# Side-chain swaps in a minibinder for a Uma2 family endonuclease

The starting design is a 67-residue minibinder that lays a short strand and a helix against a Uma2 family endonuclease from Cyanophyceae. All structures and binding outcomes here come from computation, not measurement.

Target sequence: MTSTLITAKWSLEEYHRMIAAGILSDRQVELLQGEIVEMAPEGQPHAHLSSDGADYIRVVLVLRDQAKVREEKPITLPNASELEPDIAVVQNLGDVYLEHHPYPENIFWVIEYADSSLVTDLEIKSQVYAQAGIQEYWVVNLKYMEL

Starting design: MRVVMGLPKSEAELAIKVKLIFSIVSLDVPDDKVKKLAKYLWEEIKDSKAPTMTLNIAEAMRFVREN

Co-folded model of the target and the binder:
Amino acid sequence: MTSTLITAKWSLEEYHRMIAAGILSDRQVELLQGEIVEMAPEGQPHAHLSSDGADYIRVVLVLRDQAKVREEKPITLPNASELEPDIAVVQNLGDVYLEHHPYPENIFWVIEYADSSLVTDLEIKSQVYAQAGIQEYWVVNLKYMEL
Amino acid sequence: MRVVMGLPKSEAELAIKVKLIFSIVSLDVPDDKVKKLAKYLWEEIKDSKAPTMTLNIAEAMRFVREN
Repeated sequence: MTSTLITAKWSLEEYHRMIAAGILSDRQVELLQGEIVEMAPEGQPHAHLSSDGADYIRVVLVLRDQAKVREEKPITLPNASELEPDIAVVQNLGDVYLEHHPYPENIFWVIEYADSSLVTDLEIKSQVYAQAGIQEYWVVNLKYMEL
Repeated sequence: MRVVMGLPKSEAELAIKVKLIFSIVSLDVPDDKVKKLAKYLWEEIKDSKAPTMTLNIAEAMRFVREN
């Protein structure tokens, strides 16, 4: 789906200034290739499975002490993007993340849960992650919850 | 339910990813069944040039039940 209007693109710096100013505080948004996009509320399967998935991954990784699991926290990507994936497994760099969100070189693995039938959104994010050099990006499509 | 992941480079890597996928969707599948499934799937994708593959969980669980 394409717009016939030309929308303004926002840089990462401009996006951070909007956050700091508080003008986005009532909205759940991501920055995707310069576009501020709203995040849909999570349904019960999405919330449950992503929480359990993160719990499982934490258990597996606690023995390595080199990774940290972040849930719905920002990661900073090239091409004016800052996304909040359901799960990001990143380098355990302690308080470094007080100074900046994880960059692609800090990220081992991204997992997104999706309950939308809109393939276009998944394809756009997949391209963003691939162009950033993130080697492990998984999408769990919940639309057809049949076992 | 379907999980899209990067194309595995070996049957062993595929087995690890399959086990992890089952775990993160809260399915307890014995390791021997995971290995059988991975062997079957590997034959389907080993010559693929695609950057990703898709695991269909319903089809995977049917395979597990039947094998």

The binder's Arg2 and Val4 form backbone hydrogen bonds with target Asn141 and Val139, while its Met1 rests on target Val140 and Met145. Binder Val3, Met5, Lys17, Leu20, Ile21 and Ile24 gather around target Trp138, and binder Ser23 meets Tyr56 on a target helix.

Each candidate is made from, and compared with, the parent sequence, meaning the best design so far.

1. Would swapping Met1 to Leu and Leu27 to Gly strengthen the binder's grip? Prediction: No, it weakens the grip. In the parent, Met1 contacts target Val140, Tyr144 and Met145, and Leu27 leans on target Leu147. The candidate cannot be placed reliably on the target. Lost hydrophobic packing is a plausible cause, but neither swap can be blamed alone.

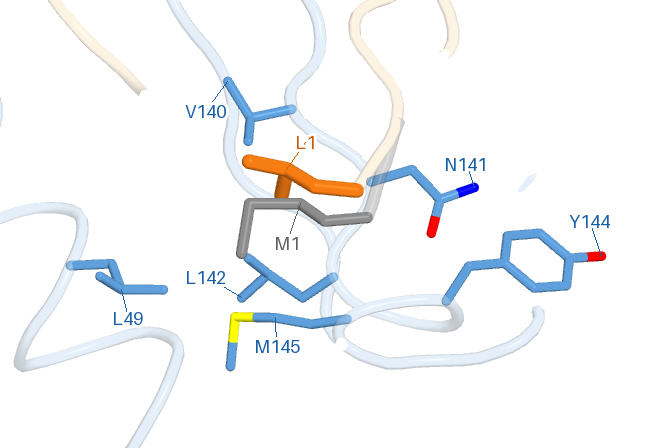
Met1 to Leu near target Val140, Tyr144 and Met145, with the old side chain gray, the new one orange and target residues blue. Here and below, any dashes link polar atoms that lie close in one sampled model; only those that persist from model to model count as bonds in the text.

2. Is the Val4 to Ile candidate worse at binding than the parent sequence? Prediction: No, it is about equivalent. Ile4 keeps the strand's backbone hydrogen bond to target Val139 and adds packing against that residue, apparently to little effect. Val4 stays.

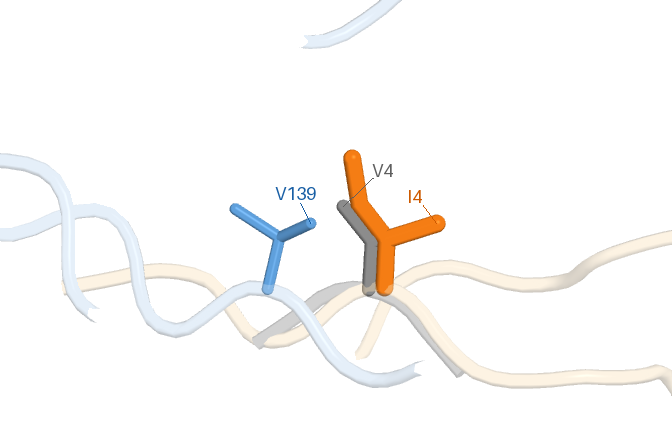
Val4 to Ile beside target Val139.

3. Does swapping Met1 to Val and binder Ile57 to Lys help or harm binding? Prediction: It harms. Valine has less reach than the methionine lying against target Val140 and Met145, and lysine puts a charge where the binder's third helix grazed target Leu147. Either could matter, but no dependable bound arrangement emerges to examine.

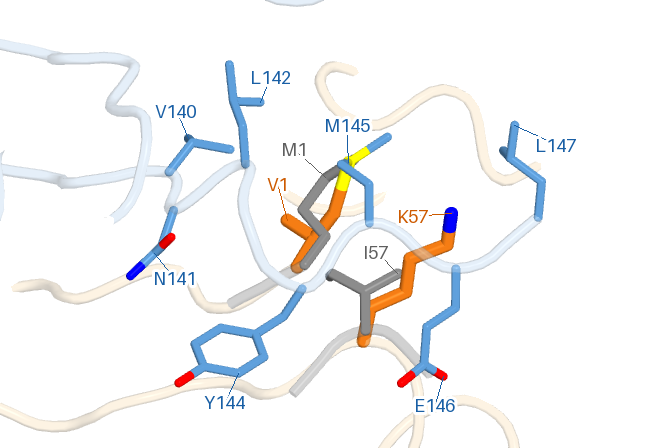
Met1 to Val and binder Ile57 to Lys, with target Val140, Met145 and Leu147.

4. What is the verdict on Ser23 to Gly? Prediction: Strongly beneficial. Ser23, in the first helix, presses against target Tyr56 and hydrogen-bonds to it, whereas glycine only brushes it. Binder Leu20, Ile24 and Leu27 also lose packing with target Tyr56, Gly53 and Leu147, respectively. Lost contacts do not explain a gain, though removing the side chain may let the helix settle more comfortably. Gly23 is carried forward.

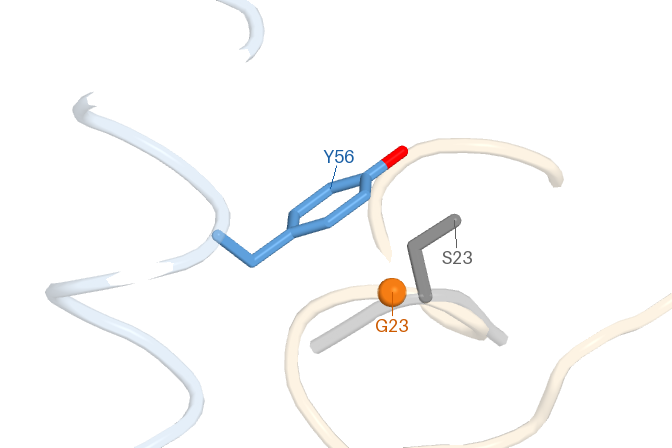
Ser23 to Gly beside target Tyr56.

5. Is Met1 to Trp bad news for binding? Prediction: Yes, very bad news. The parent's Met1 nestles against target Val140, Leu142 and Met145. Tryptophan keeps Met145, reaches target Leu49 and makes a backbone hydrogen bond to target Tyr144, but gives up Val140 and Leu142. The rigid ring may be unable to fit where flexible methionine does.

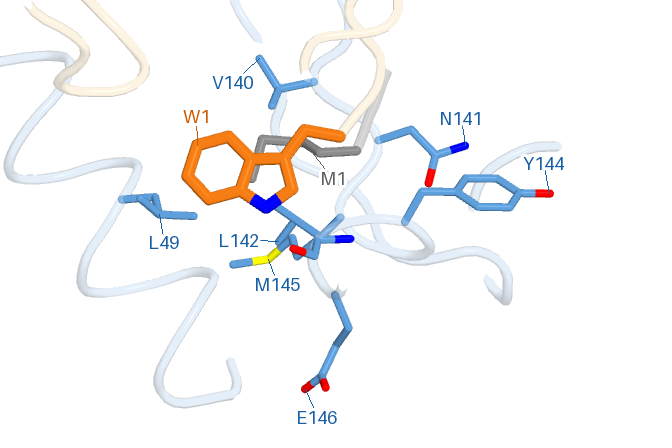
Met1 to Trp among target Leu49, Val140, Leu142 and Met145.

6. Would Val4 to Ala with Lys19 to Phe tighten the binder's hold? Prediction: No, it loosens it greatly. The binder sits differently: position 4 loses its backbone bond to target Val139 and merely skims target Gln135, while position 19 loses its faint contact with target Tyr56. Alanine favors strands less than valine does, which may contribute, although the swaps are not tested separately.

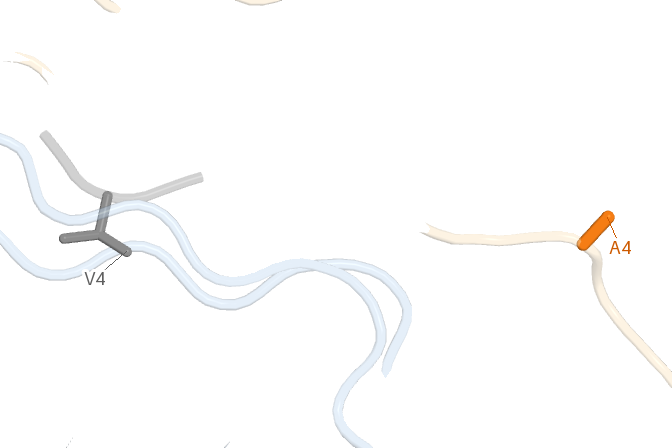
Val4 to Ala, with the old binder laid over the new pose.

7. Does the candidate with Ile24 to Phe and Ser26 to Asn bind worse than the parent sequence? Prediction: Yes, far worse. Ile24 fits against target Ile57, Ile111 and Trp138, with a backbone hydrogen bond to target Tyr113, while Ser26 lightly touches target Leu49 and Asp52. The candidate finds no convincing placement. Phenylalanine may overcrowd this hydrophobic site, but Asn26 could share the blame.

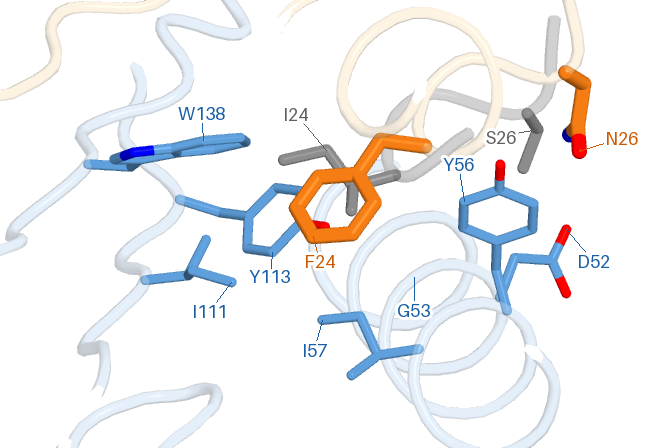
Ile24 to Phe and Ser26 to Asn, with target Asp52, Ile57, Ile111, Tyr113 and Trp138.

8. Put plainly, does Gly23 to Asn help or harm binding? Prediction: It harms, badly. Where glycine hardly meets target Tyr56, asparagine packs against it and forms a hydrogen bond, as serine did. Both fare much worse than glycine, suggesting that this bond does not repay the cost of fitting a side chain here.

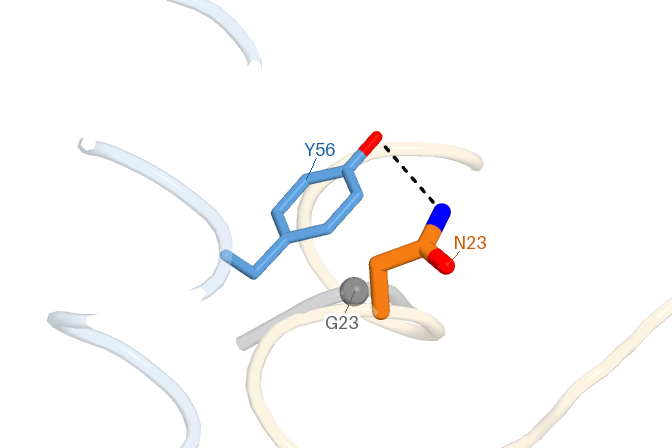
Gly23 to Asn beside target Tyr56.

9. What is the verdict on Arg2 to Ser? Prediction: Beneficial. Either residue makes the backbone hydrogen bond to target Asn141. Elsewhere, binder Val3 gains packing with target Trp138, binder Ile24 trades target Ile111 and Tyr113 for Tyr56, and binder Met1 leaves target Leu142. These mixed changes offer no clear explanation. Ser2 joins Gly23 in the parent sequence.

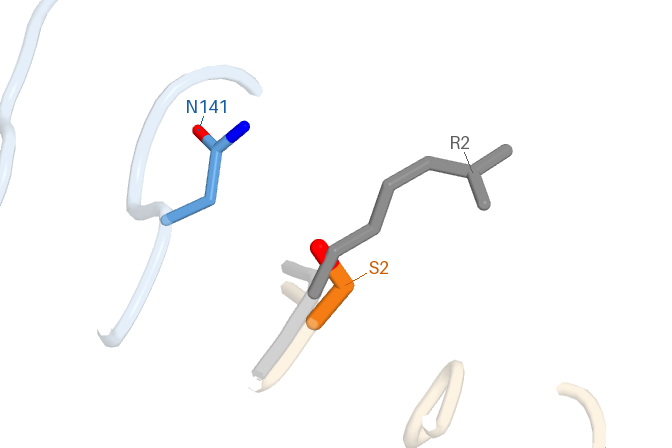
Arg2 to Ser beside target Asn141.

10. Is Val3 to Phe bad news for binding? Prediction: No, neither good nor bad. Like valine, phenylalanine covers target Trp138 and Val140, so this strand position seems to have room for a larger hydrophobic group. Binder Ile24 loses its packing with Trp138, while binder Met1 and Leu20 pick up target Leu49 and Tyr56, respectively. Val3 stays.

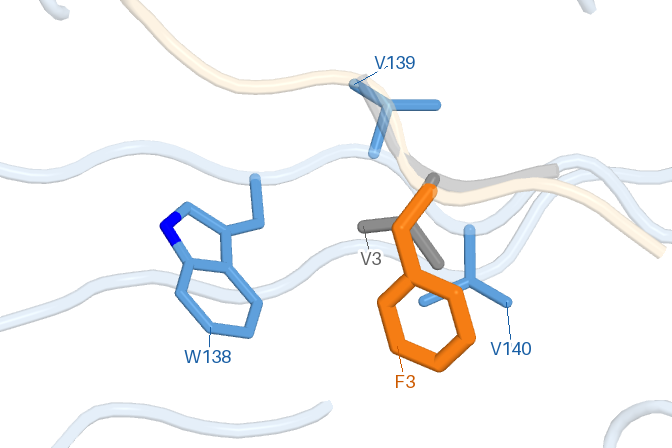
Val3 to Phe beside target Trp138, Val139 and Val140.

11. Would Met1 to Asp strengthen the grip? Prediction: No, it weakens it severely. Methionine's packing with target Val140 and Met145 disappears, and aspartate finds no lasting partner. The binder shifts, moving its Leu20 from target Trp138 to Val60. A short, charged side chain probably suits this nonpolar patch poorly.

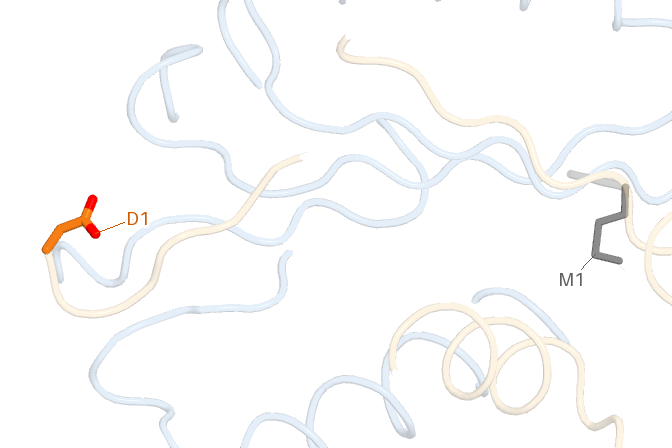
Met1 to Asp, with the old binder laid over the new pose.

12. Is the candidate with Val3 to Ala and Lys17 to Ala a poorer binder than the parent sequence? Prediction: Yes, it is poorer. Ala3 still meets target Val140 but no longer Trp138. Ala17, in the first helix, stays against target Trp138 but cannot make lysine's salt bridge to target Glu136. Either loss, or both, could account for the decline.

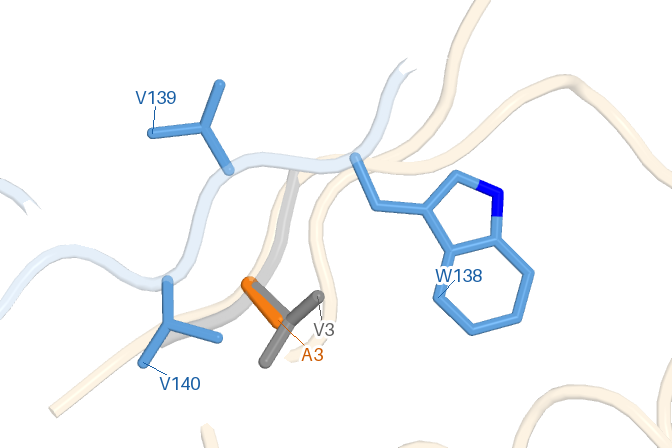
Val3 to Ala beside target Trp138, Val139 and Val140.

13. Does Gly23 to Tyr help or harm binding? Prediction: It harms, by a wide margin. Despite its size, tyrosine adds only a glancing contact with target Val60 to glycine's faint one with target Tyr56, and binder Ile24 loses its packing with Tyr56. As with serine and asparagine, a side chain here may hinder the seating of the helix.

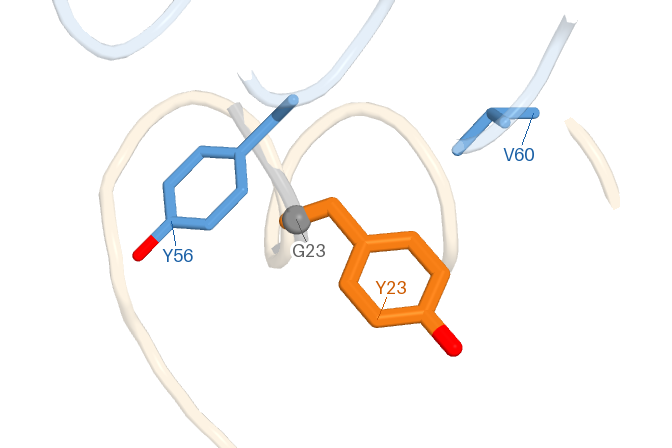
Gly23 to Tyr near target Tyr56 and Val60.

14. What is the verdict on Arg62 to Lys? Prediction: Neutral. Neither residue makes a consistent contact with the target from this spot in the binder's third helix, and the positive charge is preserved, so there is probably little to disturb. Arg62 stays.

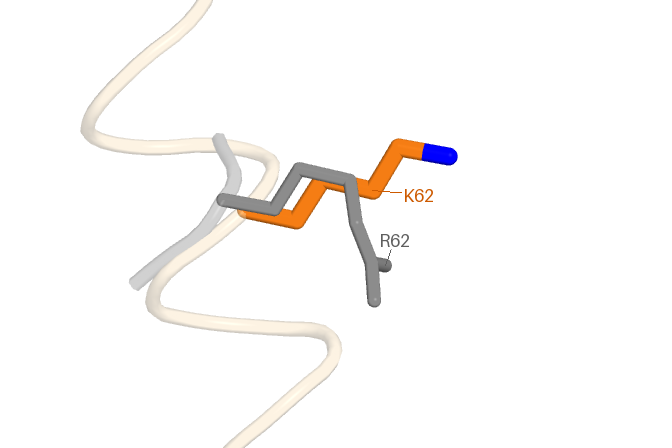
Arg62 to Lys on the binder.

15. Is Val4 to Thr with Ile21 to Ala bad news for binding? Prediction: No, it is good news. Threonine, branched like valine and well suited to strands, keeps the backbone bond to target Val139. Ala21 largely gives up isoleucine's contact with target Trp138, while binder Ile24 gains packing with target Ile111 and Val140 and a backbone hydrogen bond to target Tyr113. The smaller residue may let Ile24 sit deeper, but neither swap can be credited alone. Both are carried forward.

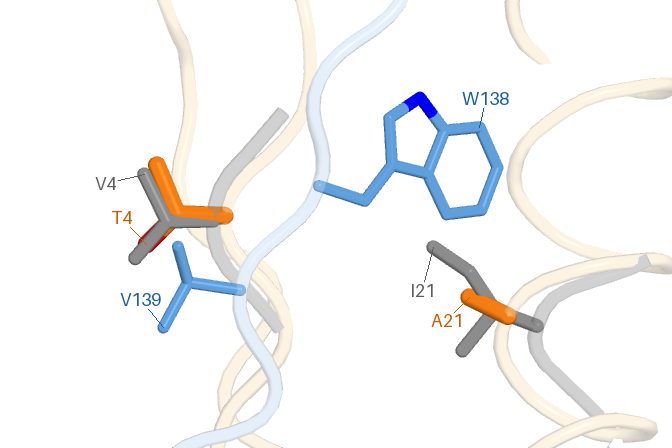
Val4 to Thr and Ile21 to Ala, with target Trp138 and Val139.

16. Would Val3 to Ser give a firmer hold on the target? Prediction: No, a much weaker one. Valine lies snugly against target Trp138 and Val140, whereas serine only grazes target Val139 and Val140. Binder Val25 also loses its packing with Val140. A small polar group likely leaves this hydrophobic surface poorly covered.

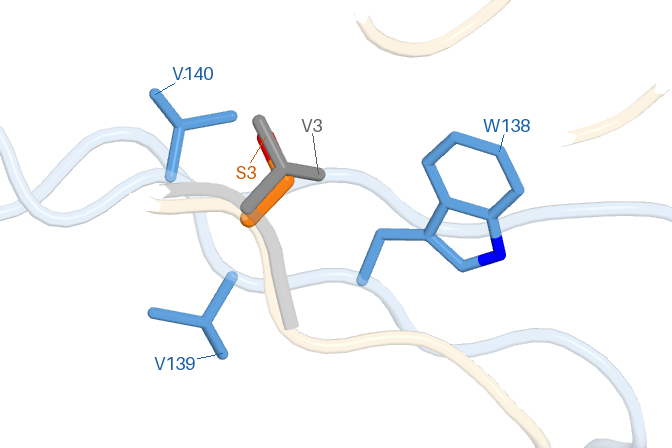
Val3 to Ser beside target Trp138, Val139 and Val140.

17. Does Val3 to Met with Glu13 to Asp help or harm binding? Prediction: It harms. Met3 retains target Trp138 and Val140, and Asp13 no longer holds a negative charge close to target Glu136, so the local contacts do not explain the result. Despite some gains elsewhere, binder Leu20 loses target Trp138 and binder Ile24 loses target Ile111 and Tyr113. Either swap may have unsettled the helix.

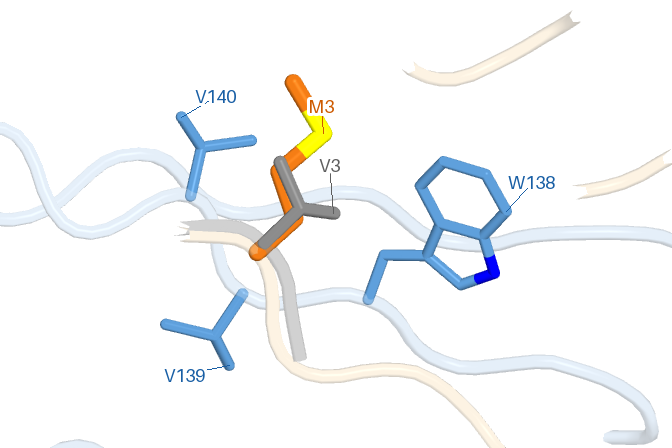
Val3 to Met beside target Trp138, Val139 and Val140.

The best design overall is candidate 15, which carries Arg2 to Ser, Val4 to Thr, Ile21 to Ala and Ser23 to Gly. Its interface is modelled with confidence, and it is predicted to bind far better than the starting design.

Final design: MSVTMGLPKSEAELAIKVKLAFGIVSLDVPDDKVKKLAKYLWEEIKDSKAPTMTLNIAEAMRFVREN

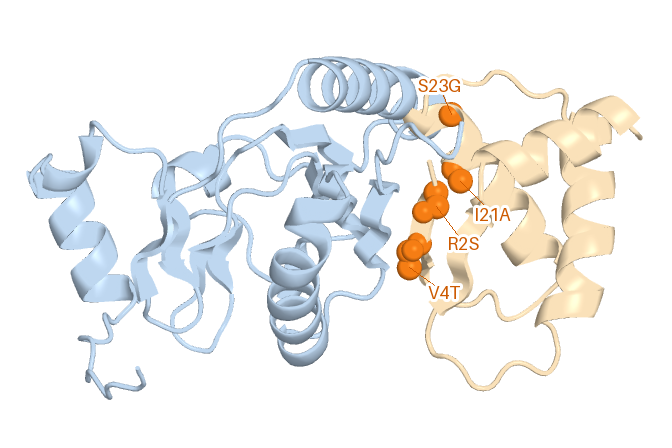
The final complex, with the target pale blue, the binder pale orange and side chains that differ from the start as orange spheres.

Against this target, the predictions favor a strand that pairs with the backbone of target Val139 and Asn141, using serine at binder position 2 and a branched residue (threonine, valine or isoleucine) at position 4. They also favor hydrophobic cover for target Trp138 and Val140, supplied by methionine at binder position 1, valine or phenylalanine at 3, and Met5, Leu20, Ile24 and Val25. On the helix, the preferred design has glycine at 23 facing target Tyr56, lysine at 17 pairing with target Glu136, and alanine at 21. The evidence for binder positions 17, 21 and 24 comes from paired swaps, and that for 5, 20 and 25 from contacts alone.

The predictions argue most clearly against aspartate or tryptophan at binder position 1, a small polar residue at 3, and a side chain at 23, even one that adds a hydrogen bond.